Substitutions in a minibinder against a DUF4890 domain-containing protein

The target was a DUF4890 domain-containing protein from Sphingobacteriaceae.

Target sequence: MKKLFYTLIFVVIGFTASYAQTAPGKYDKVVAAEVAKLDAIVKITEDQKPKLAALELDRQTRRGEMKALGENATDEQKASMKQWYKDYEAKVAAILTPEQFKTYKEAKAKEKAEAEAKKAAAKQ

Starting minibinder: SARMIRIITITRLIRITRELIDYLEERIKKDPDDAMAKSLLSDSYSAEKSLEAMLAIVKAEDTPEVAQAADDLIEIAEILIENTQDALGL

Modelled complex:
């Protein structure tokens, strides 16, 4: 059981390292890690991979843009950023099939539940 | 040693990630419509899980493959934490 768990983690990290070597940039390893995680969860197709990578790059770049604007961000810029994040799951759903999107949402809920369970156990 | 430095670094990154999770959960409690905070929280849960798994692996094995995987994850986690702090104005 522990060996299978370690194998799964190494597979995700190994795919990330391989992908990142072909597309160097500030966020390349982060984007590759997200695509590899999605592939492990929902088995995405080769056509879906570049679309999900582009979406993840946009998501990470927008966080960096908030820092660059900093105290100078207008109310309109802040509102546009909030709206982009509200639309984010619709963007993911547009790339995935309905079955893949259901599995994706279930995996996110499981990660949240696992984190909550760990916090509860640590308090005991 | 390089292995001990990795263990110390991963342990520190876990602590920072847990602090970000606590902050984000409180922020979402006060504003349940904060879609950016929800996105950041989801990233933080995933990062904590990956860092904890890597810490266990680094403690169990001292091979060049484990060392490279740990260094890659540390780099990814540091970028994600920085972007999360930047988005939150921390």
């Amino acid at each position: 059981m522990k060996k299978l768990f370690y194998t799964l983690i190494f597979v995700v990290i190994g795919f990330t390292a391989s992908y990142a070597q072909t597309a160097p940039g500030k966020y390349d390893k982060v984007v590759a890690a997200e695509v590899a995680k999605l592939d492990a969860i929902v088995k995405i197709t080769e056509d879906q991979k570049p679309k999900l990578a582009a979406l993840e790059l946009d998501r990470q770049t927008r966080r960096g843009e908030m820092k660059a604007l900093g105290e100078n961000a207008t109310d309109e810029q802040k509102a546009s950023m909030k709206q982009w994040y509200k639309d984010y799951e619709a963007k993911v759903a547009a790339i995935l099939t309905p079955e893949q999107f259901k599995t994706y949402k279930e995996a996110k809920a499981k990660e949240k539940a696992e984190a909550e369970a760990k916090k509860a156990a640590a308090k005991q | 040693s390089a292995r001990m430095i990795r263990i110390i670094t991963i342990t520190r990154l876990i602590r920072i990630t847990r602090e970000l999770i606590d902050y984000l959960e409180e922020r979402i409690k006060k504003d349940p419509d904060d879609a950016m905070a929800k996105s950041l929280l989801s990233d933080s849960y995933s990062a904590e899980k990956s860092l904890e798994a890597m810490l266990a692996i680094v403690k169990a094995e001292d091979t060049p493959e484990v060392a490279q995987a740990a260094d890659d994850l540390i780099e990814i986690a540091e970028i994600l934490i920085e972007n999360t702090q930047d988005a939150l104005g921390l």

All structures and binding outcomes here were computed, and none was measured.

Round 1 combined S39D and S42E in the binder's second helix. S39 had hydrogen-bonded to target R59 and rested against Y85, while S42 only grazed target K108 and E111. Relative to the starting design, the pair was predicted to make a far better binder. D39 kept the Y85 contact and formed salt bridges with target R59 and R63, and E42 formed one with K108. Placing carboxylates beside these basic residues probably explained the gain, though neither substitution was tested alone. Both were carried forward as the baseline.

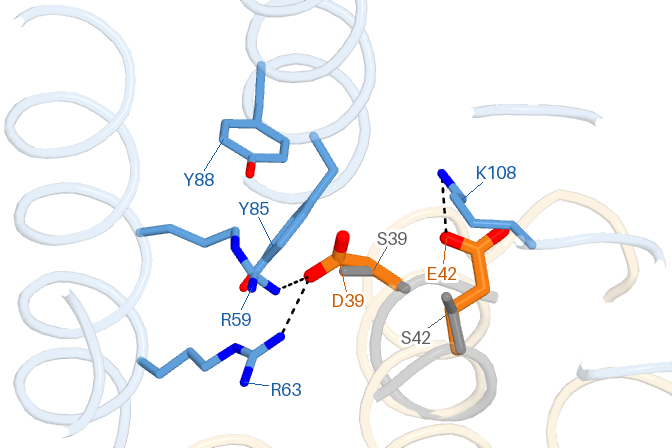
S39D and S42E with target R59, R63, Y85, Y88 and K108, showing old side chains in gray, new ones in orange and target residues in blue. Throughout, dashed lines are the polar contacts of just the one model drawn; the text goes by what most predictions agree on, which may be fewer bonds.

Round 2 tried D72E in the binder's third helix, where the baseline's D72 just brushed target F15. The substitution was predicted to leave binding essentially unchanged. The longer glutamate reached target I13 and made a salt bridge with K29. An exposed ion pair may barely repay the cost of displacing water and ordering flexible side chains. D72 was kept.

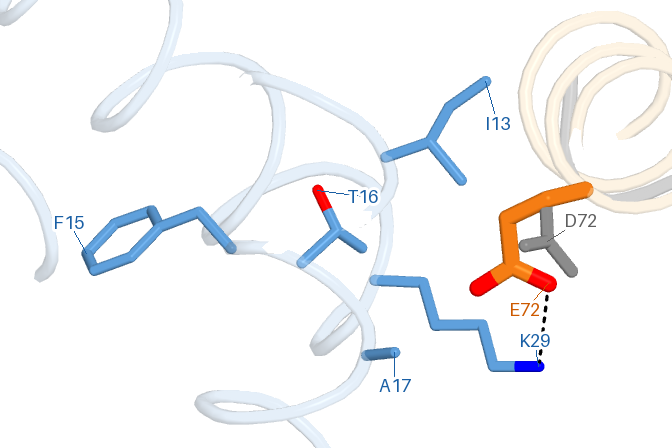
D72E with target I13, F15 and K29.

Round 3 tested A87L near the end of the third helix, where alanine sat against target R63. Modelled in complex with the target, the variant was seemingly no different as a binder. Leucine touched target M66 and K67 as well as R63, but binder L80 lost target V30 and binder N83 traded a hydrogen bond to Y27 for one to K67. Gains and losses may have cancelled, and the baseline stood.

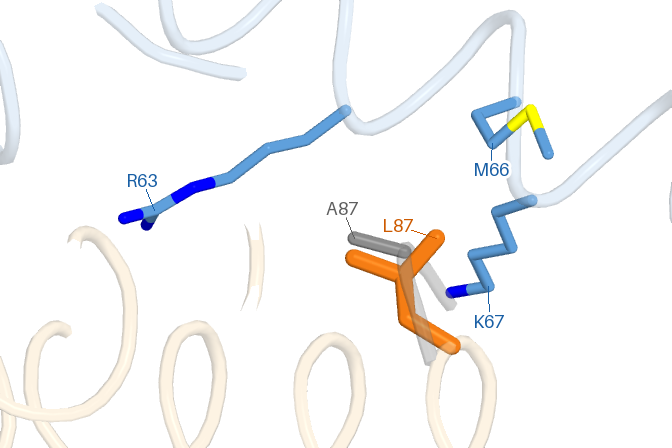
A87L with target R63, M66 and K67.

Round 4 paired E42P with D72N. Binder E42 had been salt-bridged to target K108, and D72 lay at the fringe of F15. Relative to the baseline, the pair gave an equivalent binder in the prediction. P42 still touched K108 without the charge pairing, while N72 hydrogen-bonded to the backbone of target G14 and contacted S18. This hinted that D39 mattered more than E42 in round 1, although N72 could have masked a loss. Neither substitution was kept.

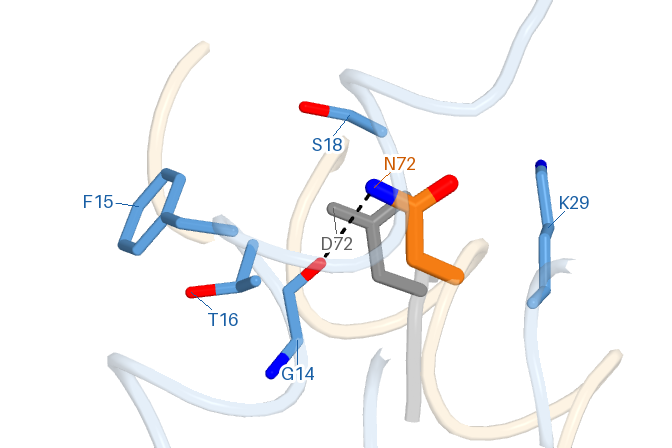
D72N with target G14, F15, S18 and K29.

Round 5 made L80M in the third helix, where leucine leaned on target V30. Computed binding stayed about the same. Methionine met the same valine, suggesting that either nonpolar side chain could fill this spot. Leucine remained.

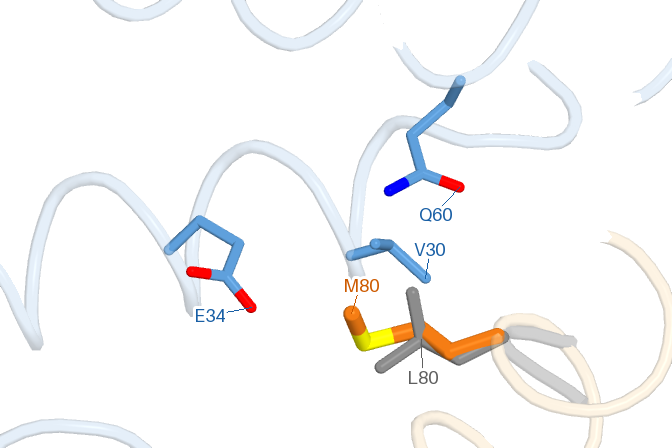
L80M with target V30, E34 and Q60.

Round 6 introduced Y45R in the second helix, replacing a ring that lay against target K112 and A115. The modelled variant appeared to bind much as the baseline did. Arginine held on to A115, lost K112 and formed no salt bridge with the nearby target glutamates. The ring's extra packing was apparently dispensable, but the baseline kept Y45.

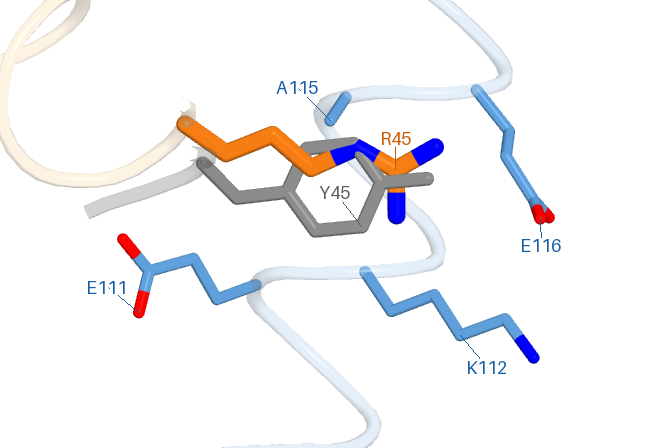
Y45R with target E111, K112, A115 and E116.

Round 7 tried E75T in the third helix, where glutamate packed against target K29 and formed a salt bridge with it. The prediction was for a binder on a par with the baseline. The short, neutral threonine scarcely reached K29, so that salt bridge seemed to contribute little. E75T was not adopted.

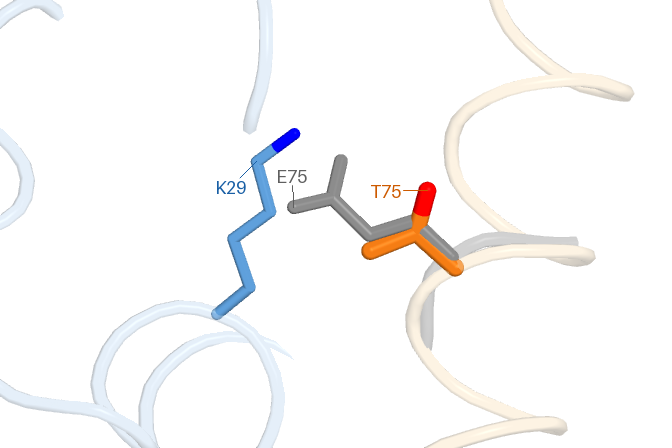
E75T with target K29.

Round 8 placed E61Y in a binder loop, at a position with no lasting target contact. Binding was predicted to be largely unaffected. Tyrosine touched target M1, but a chain end is often mobile and probably offered little to hold. The baseline stayed as it was.

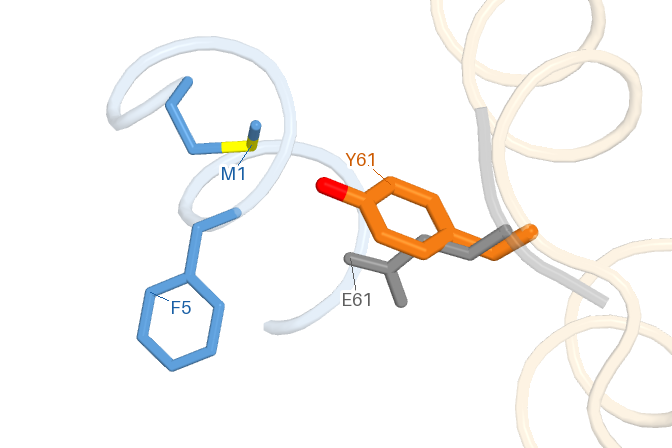
E61Y with target M1 and F5.

Round 9 tested D43Q in the second helix. Binder D43 had salt bridges to target R59 and R63, and also sat near the like-charged E56. In the modelled complex, the variant was seemingly a weaker binder. Glutamine hydrogen-bonded to target E56, Q60 and R63, but could not pair with the arginines by charge. Their attraction to aspartate had apparently outweighed any repulsion from E56, and D43 was retained.

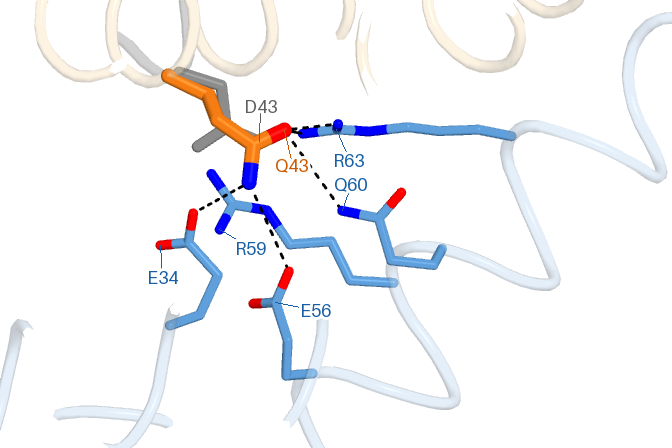
D43Q with target E56, R59, Q60 and R63.

Round 10 combined D43R and D72S, replacing the binder aspartate paired with target R59 and R63 and the one that grazed F15. Relative to the baseline, these were predicted to make a far poorer binder. No reliable bound arrangement emerged, so new contacts could not be assigned. A positive charge facing the target arginines was the likelier cause, consistent with round 9, but D72S was never tested alone. Both were dropped.

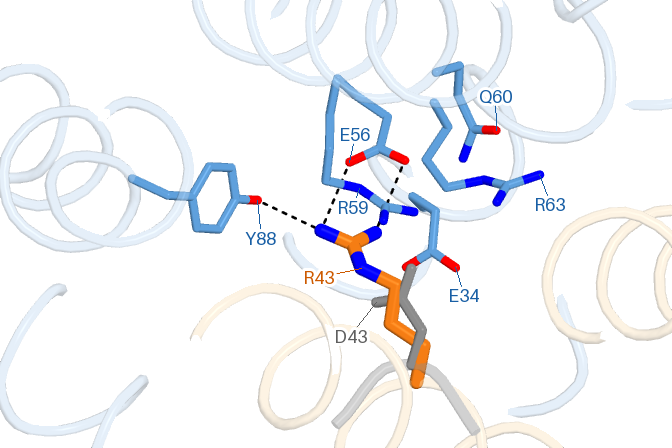
D43R with target E56, R59, Q60, R63 and Y88.

Round 11 brought together D22W in the first helix and M36L in the second. D22 had formed a salt bridge with target K119, and M36 had packed against Y85. The pair left predicted binding about where it was. Tryptophan found no stable partner, while leucine touched target M66 and Y85. Either the K119 bridge mattered little or the added packing offset its loss. Neither substitution went forward.

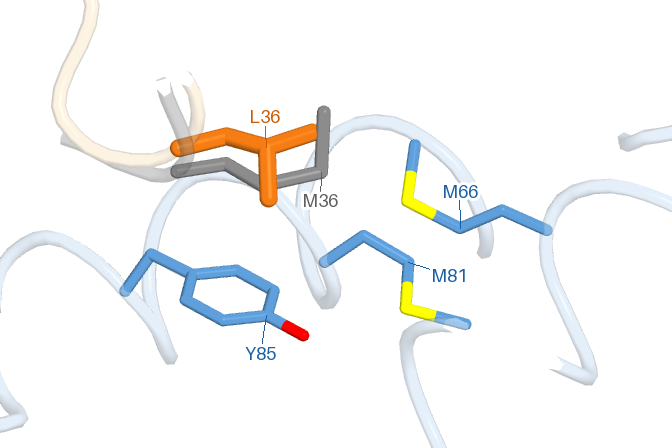
M36L with target M66, M81 and Y85.

Round 12 returned to the binder glutamate paired with target K29, this time with E75V. As modelled, the variant seemed neither stronger nor weaker. Valine, like threonine, made only glancing contact with K29. That both a polar and a nonpolar replacement were tolerated reinforced the inference that this charge was optional. The baseline was unchanged.

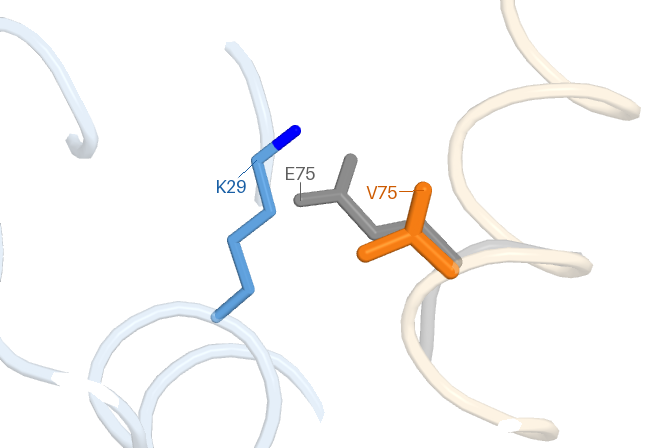
E75V with target K29.

Round 13 tried E61R, reversing the charge of the binder loop residue that had no persistent partner. Against the baseline, it gave an equivalent binder by computation. Arginine also failed to settle on the target, so this position probably lay outside the working interface. E61 stayed.

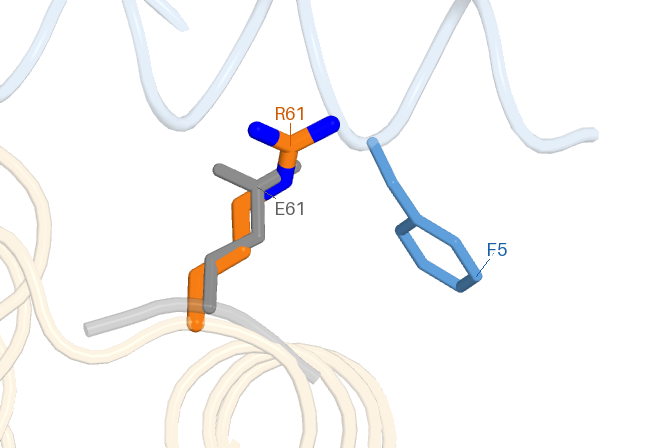
E61R with target F5.

Round 14 made N83Q in the third helix. Binder N83 had hydrogen-bonded to target Y27 and to the side chain and backbone of Q60, and had packed against Y27 and R63. The substitution was predicted to strengthen binding. Glutamine gave up Y27 and hydrogen-bonded to Q60 and R63, and the binder shifted on the target. Binder D33 gained salt bridges to target K82 and K86, and M36 reached R63, while L80 and A87 lost their contacts with V30 and R63. The longer amide may have allowed a better overall fit, so the benefit need not have been local. N83Q joined the baseline.

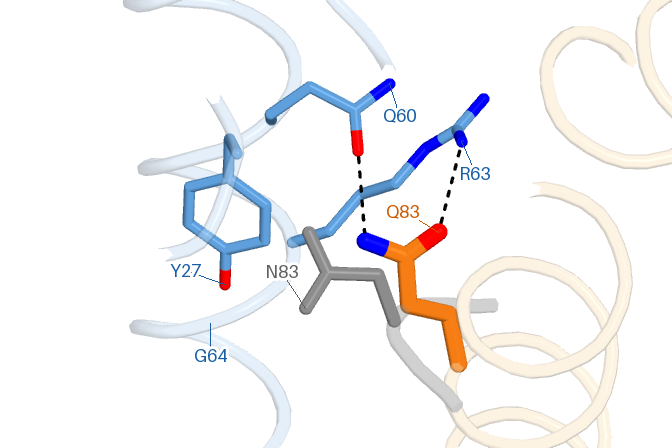
N83Q with target Y27, Q60, R63 and G64.

Round 15 paired E42K with D72N. In the updated baseline, binder E42 was salt-bridged to target K108, and D72 to K29. The modelled variant was seemingly a much weaker binder. K42 paired with target E89 instead, N72 hydrogen-bonded to S18 and the G14 backbone, and binder I79 lost target Y27. D72N had been tolerated in round 4, which cast suspicion on a lysine placed near K108. However, the baseline had changed since then and D72 now had a salt bridge to lose, so the cause remained uncertain. Both substitutions were discarded.

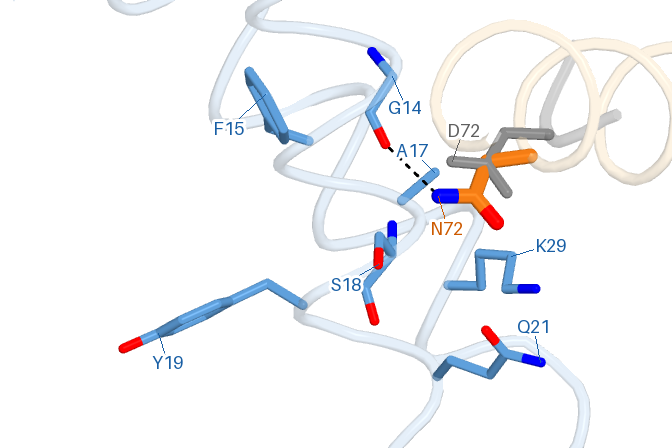
D72N with target G14, F15, S18 and K29.

Round 16 combined D22E in the first helix with E52K in the second. D22 had paired with target K119, and E52 had both packed and paired with K118. Relative to the baseline, the prediction was for a poorer binder. E22 hardly reached K119, and K52 had no steady partner. Since the K119 bridge had been lost without penalty in round 11, the charge reversal beside K118 was the more plausible cause, though it was not isolated. Neither was kept.

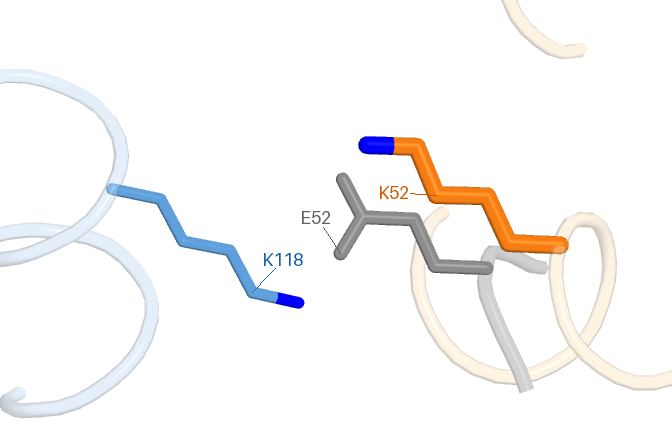
E52K with target K118.

Round 17 tested A35F in the second helix with Q83R in the third. A35 had nestled against target Y85 and K86, while Q83 hydrogen-bonded to Q60 and R63. Together they were predicted to weaken binding greatly. F35 lay against target K82 and Y85, and R83 bonded to Y27 and the Q60 backbone but left R63. The binder shifted, gaining a salt bridge from its E82 to target K26 but losing the D33 bridges and the M36 contact with R63 that had arrived with N83Q. Bulk at position 35, positive charge near R63, or both may have spoiled the fit. The baseline stood.

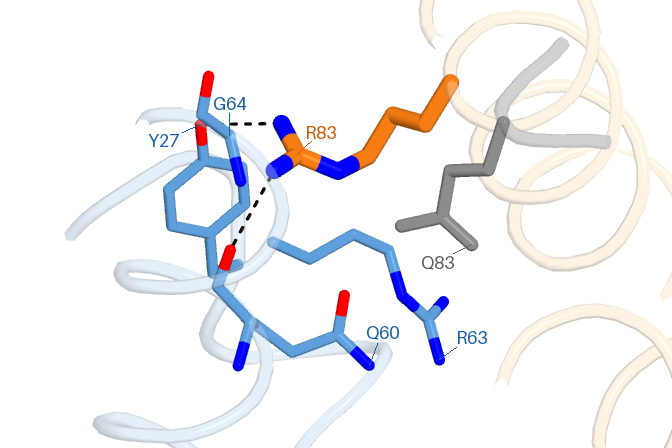
Q83R with target Y27, Q60, R63 and G64.

The best design carried S39D, S42E and N83Q. Its modelled interface was confident, and it was predicted to bind far better than the starting design.

Final minibinder: SARMIRIITITRLIRITRELIDYLEERIKKDPDDAMAKDLLEDSYSAEKSLEAMLAIVKAEDTPEVAQAADDLIEIAEILIEQTQDALGL

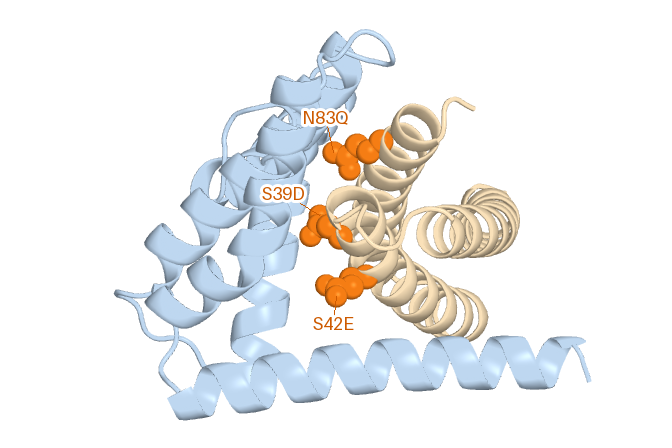
The final complex, with the target in pale blue, the binder in pale orange and side chains that differ from the start as orange spheres.

Overall, the predictions favored a binder that met this target's basic surface with well-placed acids. At the center, target R59 and R63 were paired with binder D39 and D43, and even a neutral amide at 43 was a step back. Glutamine was preferred to asparagine at binder position 83, where it bonded to target Q60 and R63. Binder E42 and E52 complemented target K108 and K118, though the evidence for them came from combined substitutions. Nonpolar packing came from binder A35 and M36 against target Y85, and from I76 and I79 against V30, although the isoleucines were never varied.

The predictions argued against positive charge at binder positions 42, 43, 52 and 83, and possibly against a large ring at 35, with the caution that each was tested alongside another substitution. They gave little reason to pursue extra contacts at positions 61, 72 or 87, and the replacements tried at 45, 75 and 80 made no real difference. What they favored most was keeping negative charge and hydrogen-bonding partners around the target's arginines.